The binder covered a surface of the Arabidopsis E3 ubiquitin-protein ligase RKP where strands bearing aromatic side chains met loops rich in polar and charged ones. All structures and binding effects described here were inferred by computation, not observed.

RKP target: KLHGDLDVSVSQREGISVVHHGVGPPIVGLEEFSICGDIRIVKPPLVLESLALFSSARANACIWKGKWMYEVALETSGIQQLGWATLACPFTDQKGVGDADDSYAFDGRRVSKWNKEAEPYGQSWVAGDVIGCCIDLNCDEIYFYRNGVSLGAAFTGIRKLGPGFGYYPAISLSQGERCELNFGAYPF

Starting nanobody: QVQLQESGGGLVQAGGSLRLSCTTSGVTFIHYAFSWFRQAPGEEREFVGAISWSGGETDYADSVKGRFTISRDNAKNTFYLQMNSLKTEDTAVYYCAADRADEYTSPSEYDQWGQGTQVTVSS

Predicted starting complex, target first:
């Protein structure tokens, strides 16, 4: 139901897959062509480290209906912006996940949720924490977990824009920040 | 590209006031903490004061507490240093600096710097 909906049916064709509620390959990974900044990637497991002052990346799969969850295991505890973005959401050396109105992020260093503006939300994080990043497009909500405990709904009434509105897992990392992504390849 | 530009420097008599501005571009302003530093000839850059990304925390060097105030205007992508009761020892080039990591007490912790504006306080 969560990430399982996306993993149920995918095309074996190179570069394109079709799933019931989204688009993506059978095993979700990072969309490396669209990385903004400079990210060192180690696989397996999928570990990211920002080498630039600010870097952003998306998964190579999205959904437009149903529920999806991924997890981020924090190796560092600085500024990261974890969440969801559309394909059209601009990433620049200054803008990342949550900086435009079609992206949404949780930042546990500054204990805030981001969608163009910051609002207080959640709890501070430490290295070793596992952050669950959840989207429910049946109810138009985004919510987060810290170490299996709900932080409550972060966003309601999620923006649905015209063509290309599907939401991708997306993260932004300040320089030196490291994390491990789990898009469902192993148990949550 | 990130740019910080100071303005508002100049010559002022002791006891007077001056307001410096730091206009930013190429940054998403609301994510950054900002600081003012100053440097007199032959000296190292000295911390003057800082304001957090949210604006909820400020900090000042002891030498300027009570006389200087930092503020930020997110709508204008600008932050300010209001300097009152100026003394001749406040004469320096004033620099603004920005840091996305919200650390603001040491020059080595800032990645982005302005070009500086001269403040001269005459007796």
């Amino acid at each position: 139901k969560l990430h399982g909906d996306l993993d149920v049916s995918v095309s074996q064709r190179e570069g394109i897959s079709v799933v019931h509620h989204g688009v993506g390959p059978p095993i979700v990974g990072l969309e490396e062509f669209s990385i903004c900044g400079d990210i060192r990637i180690v696989k397996p497991p999928l570990v990211l480290e920002s080498l630039a002052l600010f870097s952003s990346a998306r998964a190579n799969a999205c959904i437009w209906k149903g529920k999806w969850m991924y997890e981020v295991a924090l190796e560092t505890s600085g500024i990261q912006q974890l969440g969801w973005a559309t394909l059209a959401c601009p990433f620049t050396d200054q803008k990342g996940v949550g900086d435009a109105d079609d992206s949404y992020a949780f930042d546990g260093r500054r204990v805030s949720k981001w969608n163009k503006e910051a609002e207080p939300y959640g709890q501070s994080w430490v290295a070793g924490d596992v952050i669950g990043c959840c989207i429910d497009l049946n109810c138009d909500e985004i919510y987060f977990y810290r170490n299996g405990v709900s932080l409550g709904a972060a966003f309601t009434g999620i923006r649905k824009l015209g063509p290309g509105f599907g939401y991708y897992p997306a993260i932004s990392l300040s320089q030196g920040e490291r994390c491990e992504l789990n898009f469902g390849a192993y148990p949550f | 590209q990130v740019q910080l530009q100071e303005s508002g420097g100049g010559l002022v008599q002791a006891g007077g006031s001056l307001r410096l501005s730091c206009t930013t571009s190429g940054v998403t302003f609301i994510h950054y903490a900002f600081s003012w530093f100053r440097q007199a000839p032959g000296e190292e850059r000295e911390f003057v004061g800082a304001i957090s990304w949210s604006g909820g925390e400020t900090d000042y060097a002891d030498s300027v507490k009570g006389r200087f105030t930092i503020s930020r205007d997110n709508a204008k992508n600008t932050f300010y240093l209001q300097m009152n009761s100026l003394k001749t020892e406040d004469t320096a080039v004033y620099y603004c600096a920005a840091d996305r990591a919200d650390e603001y007490t040491s020059p080595s912790e800032y990645d982005q710097w302005g070009q500086g504006t001269q403040v001269t306080v005459s007796s």

Numbering ran sequentially along each chain. The binder's CDR1 lay against target Q94, D99, R110 and W114, CDR2 contributed W53, and CDR3 reached target L53, F54 and Q81. Each design was made from the best so far, called the parent.

## Design 1: A101L

Binder A101, in CDR3, only grazed target I79. With A101L, the predicted grip loosened sharply, and the parent stayed. The binder could not be placed reliably, perhaps because leucine needed more room than the site offered.

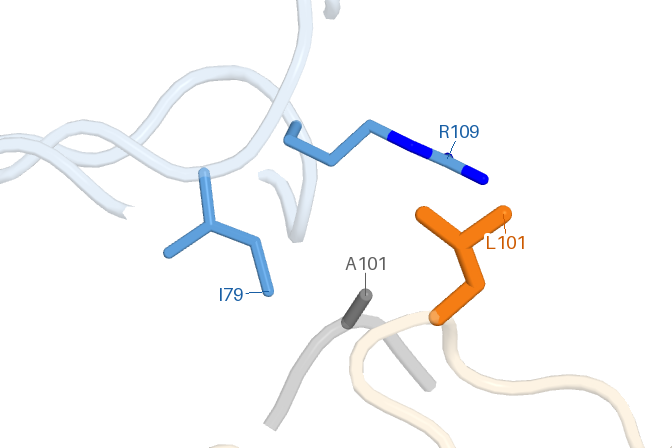
A101L with target I79 and R109 (old side chain gray, new orange, target blue). These views use one predicted model apiece and draw its polar contacts as dashes; the discussion ignores those that don't recur across predictions.

## Design 2: V27M/H31Y

In CDR1, V27 rested on target Q94, while H31 hydrogen-bonded to target D99 and R110 and lay against W114. The pair's computed effect on binding was strongly unfavorable, and both were dropped. No dependable pose emerged. Tyrosine may have disrupted histidine's hydrogen bonds, but neither substitution was tested alone.

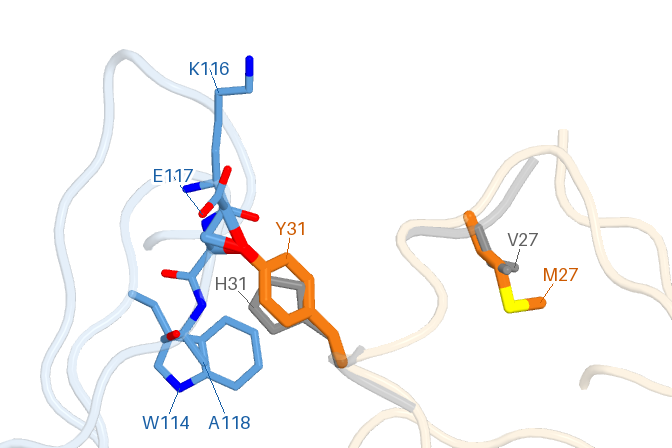
V27M/H31Y, parent overlaid, with target W114, K116, E117 and A118.

## Design 3: V27F/A101G

Binder V27 sat against target Q94, and A101 brushed target I79. V27F/A101G produced much tighter predicted binding and became the parent. F27 and G101 scarcely reached those same partners, so contacts did not explain the gain. Either substitution might have helped its loop adopt a better shape.

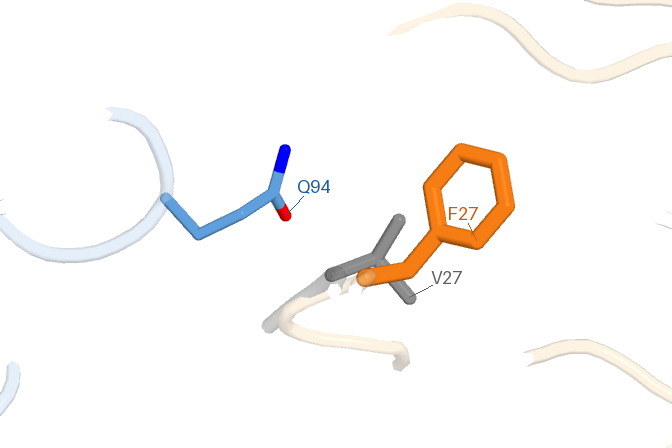
V27F with target Q94.

## Design 4: I30W/D111Y

I30, in CDR1, leaned on target W114, and D111, in CDR3, skimmed target L53. With both substitutions, binding was expected to fall far below the parent's, and neither was kept. W30 spread across target W114, E117 and A118, while Y111 found no lasting partner. Binder D102 and Y110 also gained contacts, a reminder that added contacts need not improve a design.

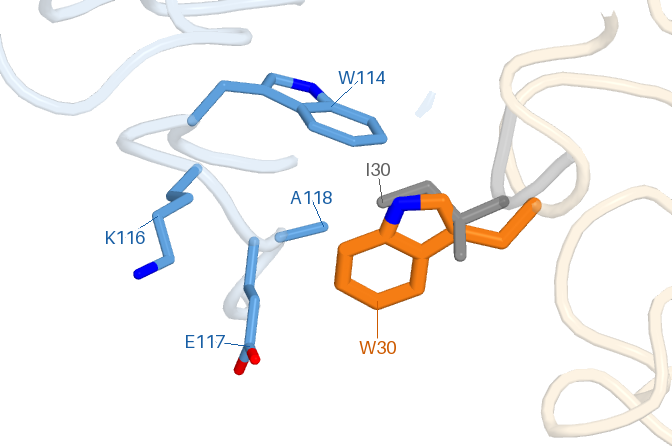
I30W with target W114, K116, E117 and A118.

## Design 5: H31F

Binder H31 linked target D99 and R110 beside W114. The modelled grip of H31F was far looser, so histidine stayed. The variant had no trustworthy pose. Phenylalanine kept a ring but lacked histidine's nitrogens, suggesting that packing could not replace their hydrogen bonds.

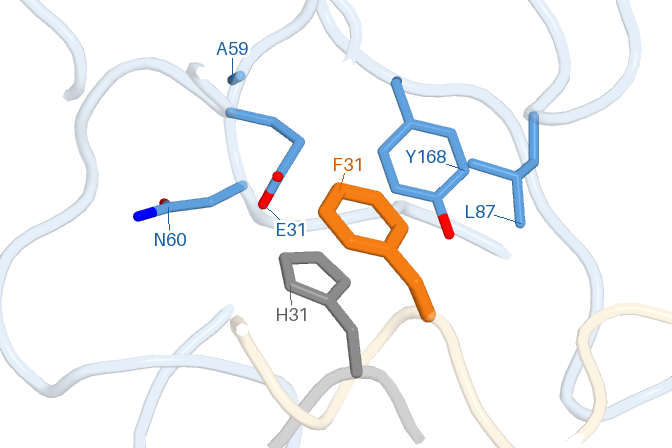
H31F, parent overlaid, with target E31, A59, N60, L87 and Y168.

## Design 6: H31N

Asparagine next replaced the histidine that joined target D99, R110 and W114. Its predicted effect was highly unfavorable, and the parent stood. Again no pose was convincing. Polarity alone seemed insufficient too: the site probably required histidine's particular shape and bonding geometry.

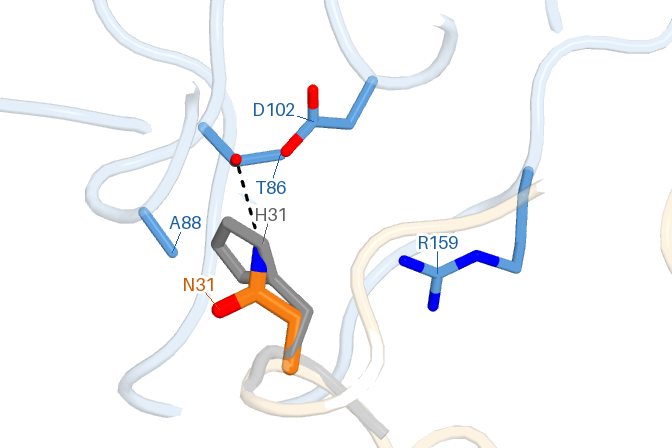
H31N, parent overlaid, with target T86, A88, D102 and R159.

## Design 7: I30K/Q112Y

Binder I30 rested on target W114, and Q112, in CDR3, hardly met target L53. I30K/Q112Y gave slightly tighter computed binding and was carried forward. K30 retained the W114 contact, adding a salt bridge to target E117 and a hydrogen bond to the K116 backbone. Y112 settled against L53. Lysine's long, charge-tipped chain and tyrosine's broad ring could each have helped.

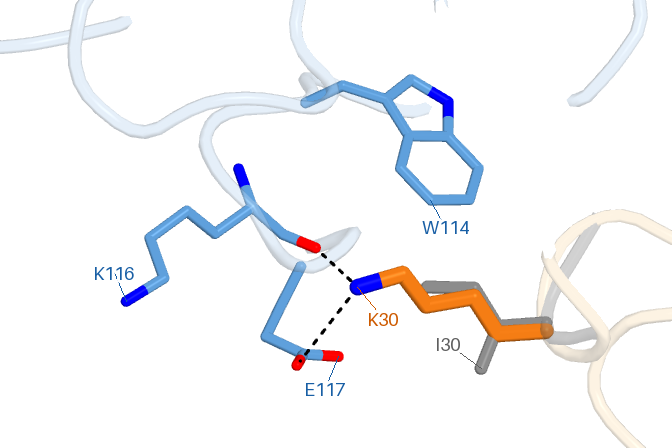
I30K with target W114, K116 and E117.

## Design 8: H31N/Y112Q

Binder H31 bonded to target D99 and R110, while Y112 covered target L53. With H31N/Y112Q, expected binding decreased, and the parent remained. The pose shifted: N31 bonded to R110 and touched target I79 but lacked the D99 and W114 contacts. Q112 had no stable partner, and binder T28 traded target Q94 for F54 and D93. These new contacts apparently did not repay the losses.

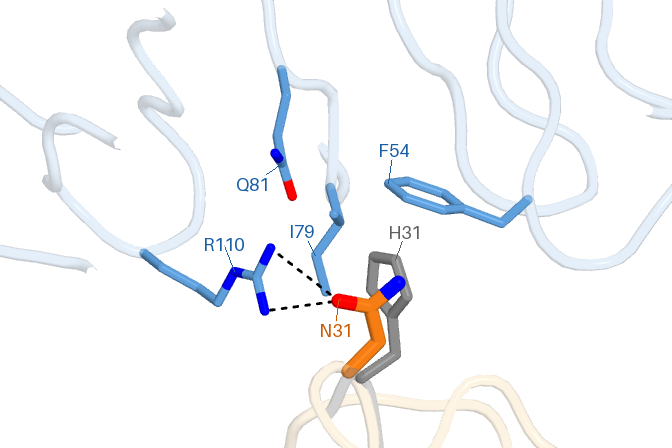
H31N, parent overlaid, with target F54, I79, Q81 and R110.

## Design 9: T28D

T28, in CDR1, hydrogen-bonded to target Q94 through both backbone and side chain. T28D tightened the predicted grip and became the parent. D28 kept the backbone bond, nestled against target Q94 and K95, and formed a salt bridge with K95. That pairing probably outweighed both the nearby negative charge of target D99 and the loss of binder K30's salt bridge to E117.

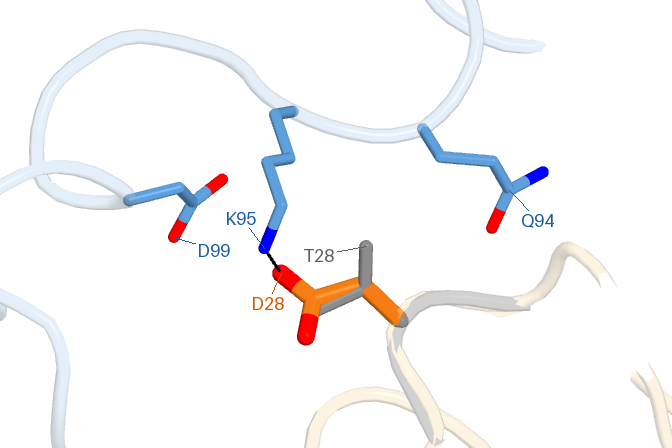
T28D with target Q94, K95 and D99.

## Design 10: F27Q

Binder F27 made only glancing contact with target Q94. The computed effect of F27Q was very unfavorable, and phenylalanine stayed. The backbones of binder Q1, G26 and Q27 bonded to Q94, but D28 lost its own bond there and its packing against Q94 and K95. Phenylalanine may therefore have supported the shape of CDR1.

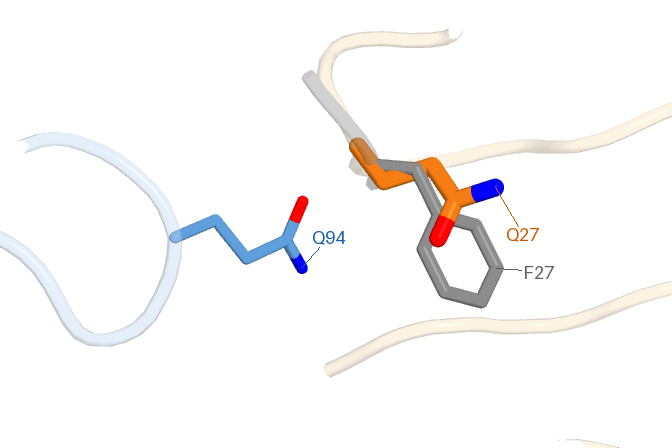
F27Q with target Q94.

## Design 11: W53E

W53, in CDR2, lay across target R110, W114 and A118. W53E produced much weaker predicted binding and was discarded. No reliable pose remained. Glutamate could in principle pair with arginine, but probably could not replace tryptophan's broad packing surface.

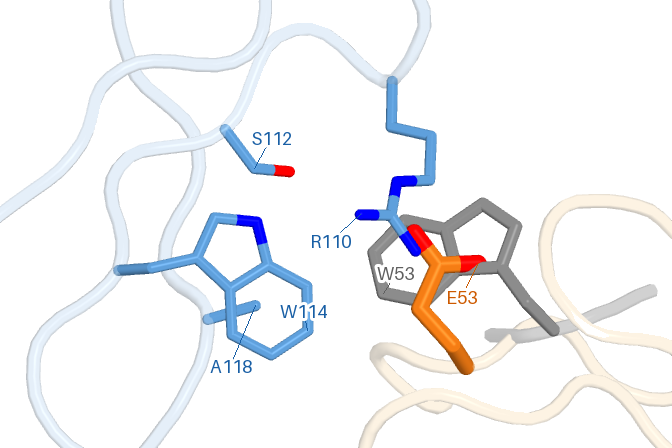
W53E with target R110, S112, W114 and A118.

## Design 12: D102M

D102, in CDR3, formed a salt bridge with target R109. With D102M, binding was expected to stay about level, and the parent was retained. M102 packed against R109, while binder K30 and D111 lost packing against target E117 and L53, respectively. Gains and losses seemingly cancelled.

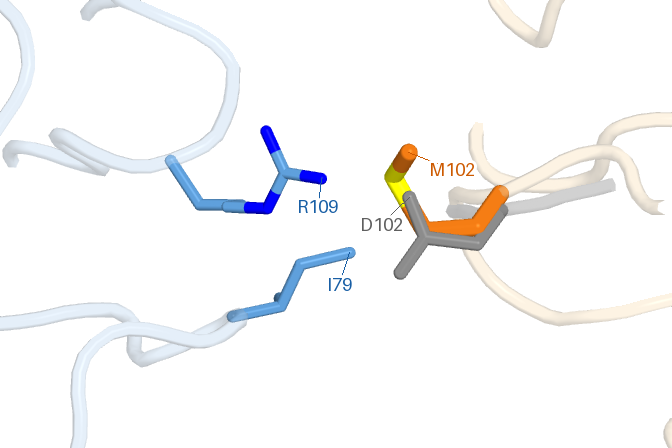
D102M with target I79 and R109.

## Design 13: D102L

Leucine then replaced the same aspartate, the partner of target R109. The modelled grip tightened, and D102L joined the parent. L102 touched both target I79 and R109. Its branched, nonpolar side chain probably fitted between the isoleucine and arginine's hydrocarbon stem, whereas methionine had engaged only R109.

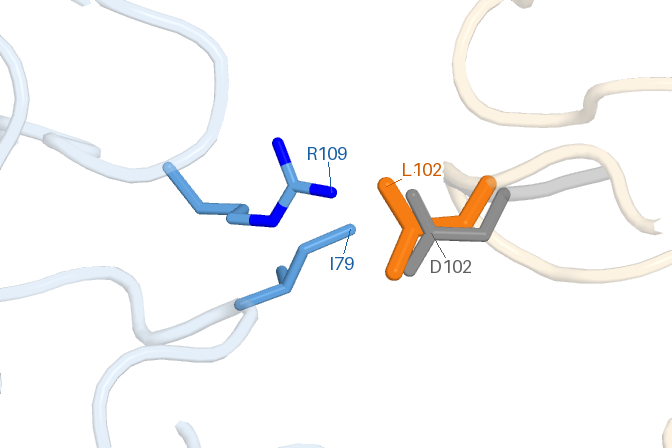
D102L with target I79 and R109.

## Design 14: G101E

Binder G101 lightly brushed target I79 and R110. The predicted effect of G101E was severely unfavorable, so glycine stayed. E101 pressed against target I79 and S174 and approached the negative E177, while binder L102 lost its packing. Charge repulsion may have contributed, but crowding would also account for A101L.

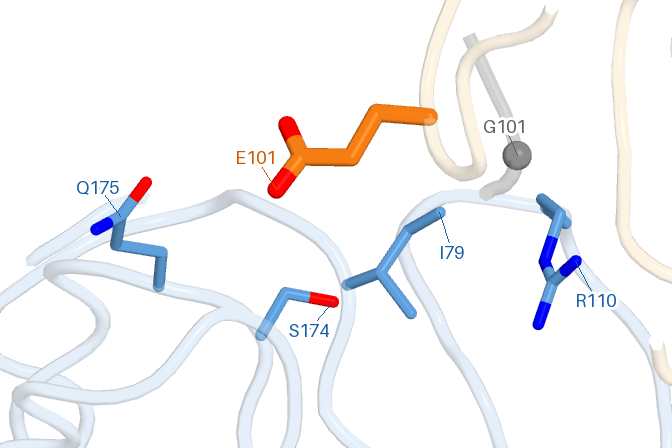
G101E with target I79, R110, S174 and Q175.

## Design 15: Y112M

Binder Y112 rested against target L53. Y112M gave weaker computed binding and was set aside. M112 held no steady contact, binder D111 also left L53, and K30 lost its bond to target K116. The rigid ring probably steadied this edge better than flexible methionine did.

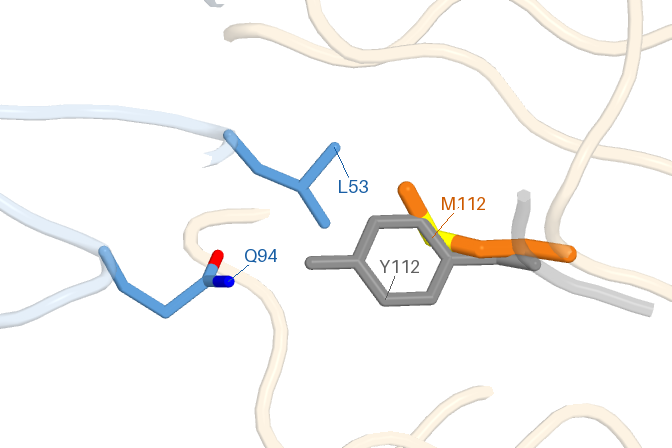
Y112M with target L53 and Q94.

## Design 16: H31Y/R100T

Binder H31 bonded to target D99 and R110. R100, in CDR3, formed a salt bridge with D99, hydrogen-bonded to target Q81 and Q94, and lay on F54. With H31Y/R100T, expected binding dropped steeply, and the parent stood. No credible pose was found. Both partners of D99 had changed together, so the cost of R100T alone remained unknown.

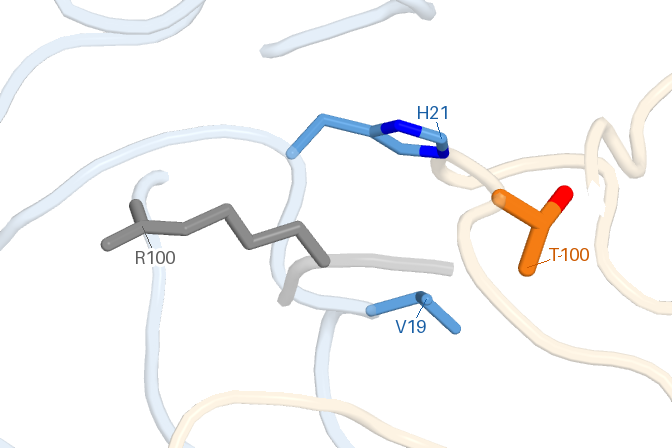
R100T, parent overlaid, with target V19 and H21.

## What the predictions favored

Design 13, carrying V27F/T28D/I30K/A101G/D102L/Q112Y, was the best overall, with a confidently modelled interface and far better predicted binding than the start.

Its sequence: QVQLQESGGGLVQAGGSLRLSCTTSGFDFKHYAFSWFRQAPGEEREFVGAISWSGGETDYADSVKGRFTISRDNAKNTFYLQMNSLKTEDTAVYYCAADRGLEYTSPSEYDYWGQGTQVTVSS

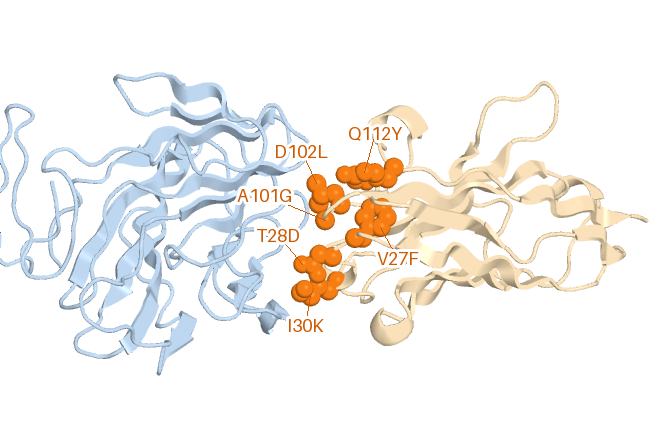
The final complex, with the target pale blue, the binder pale orange and side chains differing from the start as orange spheres.

The predictions favored a binder centered on histidine at 31, bonded to target D99 and R110, and tryptophan at 53, spread over R110, W114 and A118. Binder Y32 and R100 added polar contacts, though neither was tested alone. Around this center, they favored aspartate at 28 beside target K95, leucine at 102 against I79 and R109, tyrosine at 112 on L53, and phenylalanine at 27, probably for loop shape. Lysine at 30 and glycine at 101 also belonged to the best design, but each arrived with another substitution.

They argued against replacing binder H31, putting a long side chain at 101 or an acid at 53, and removing the rings at 27 or 112.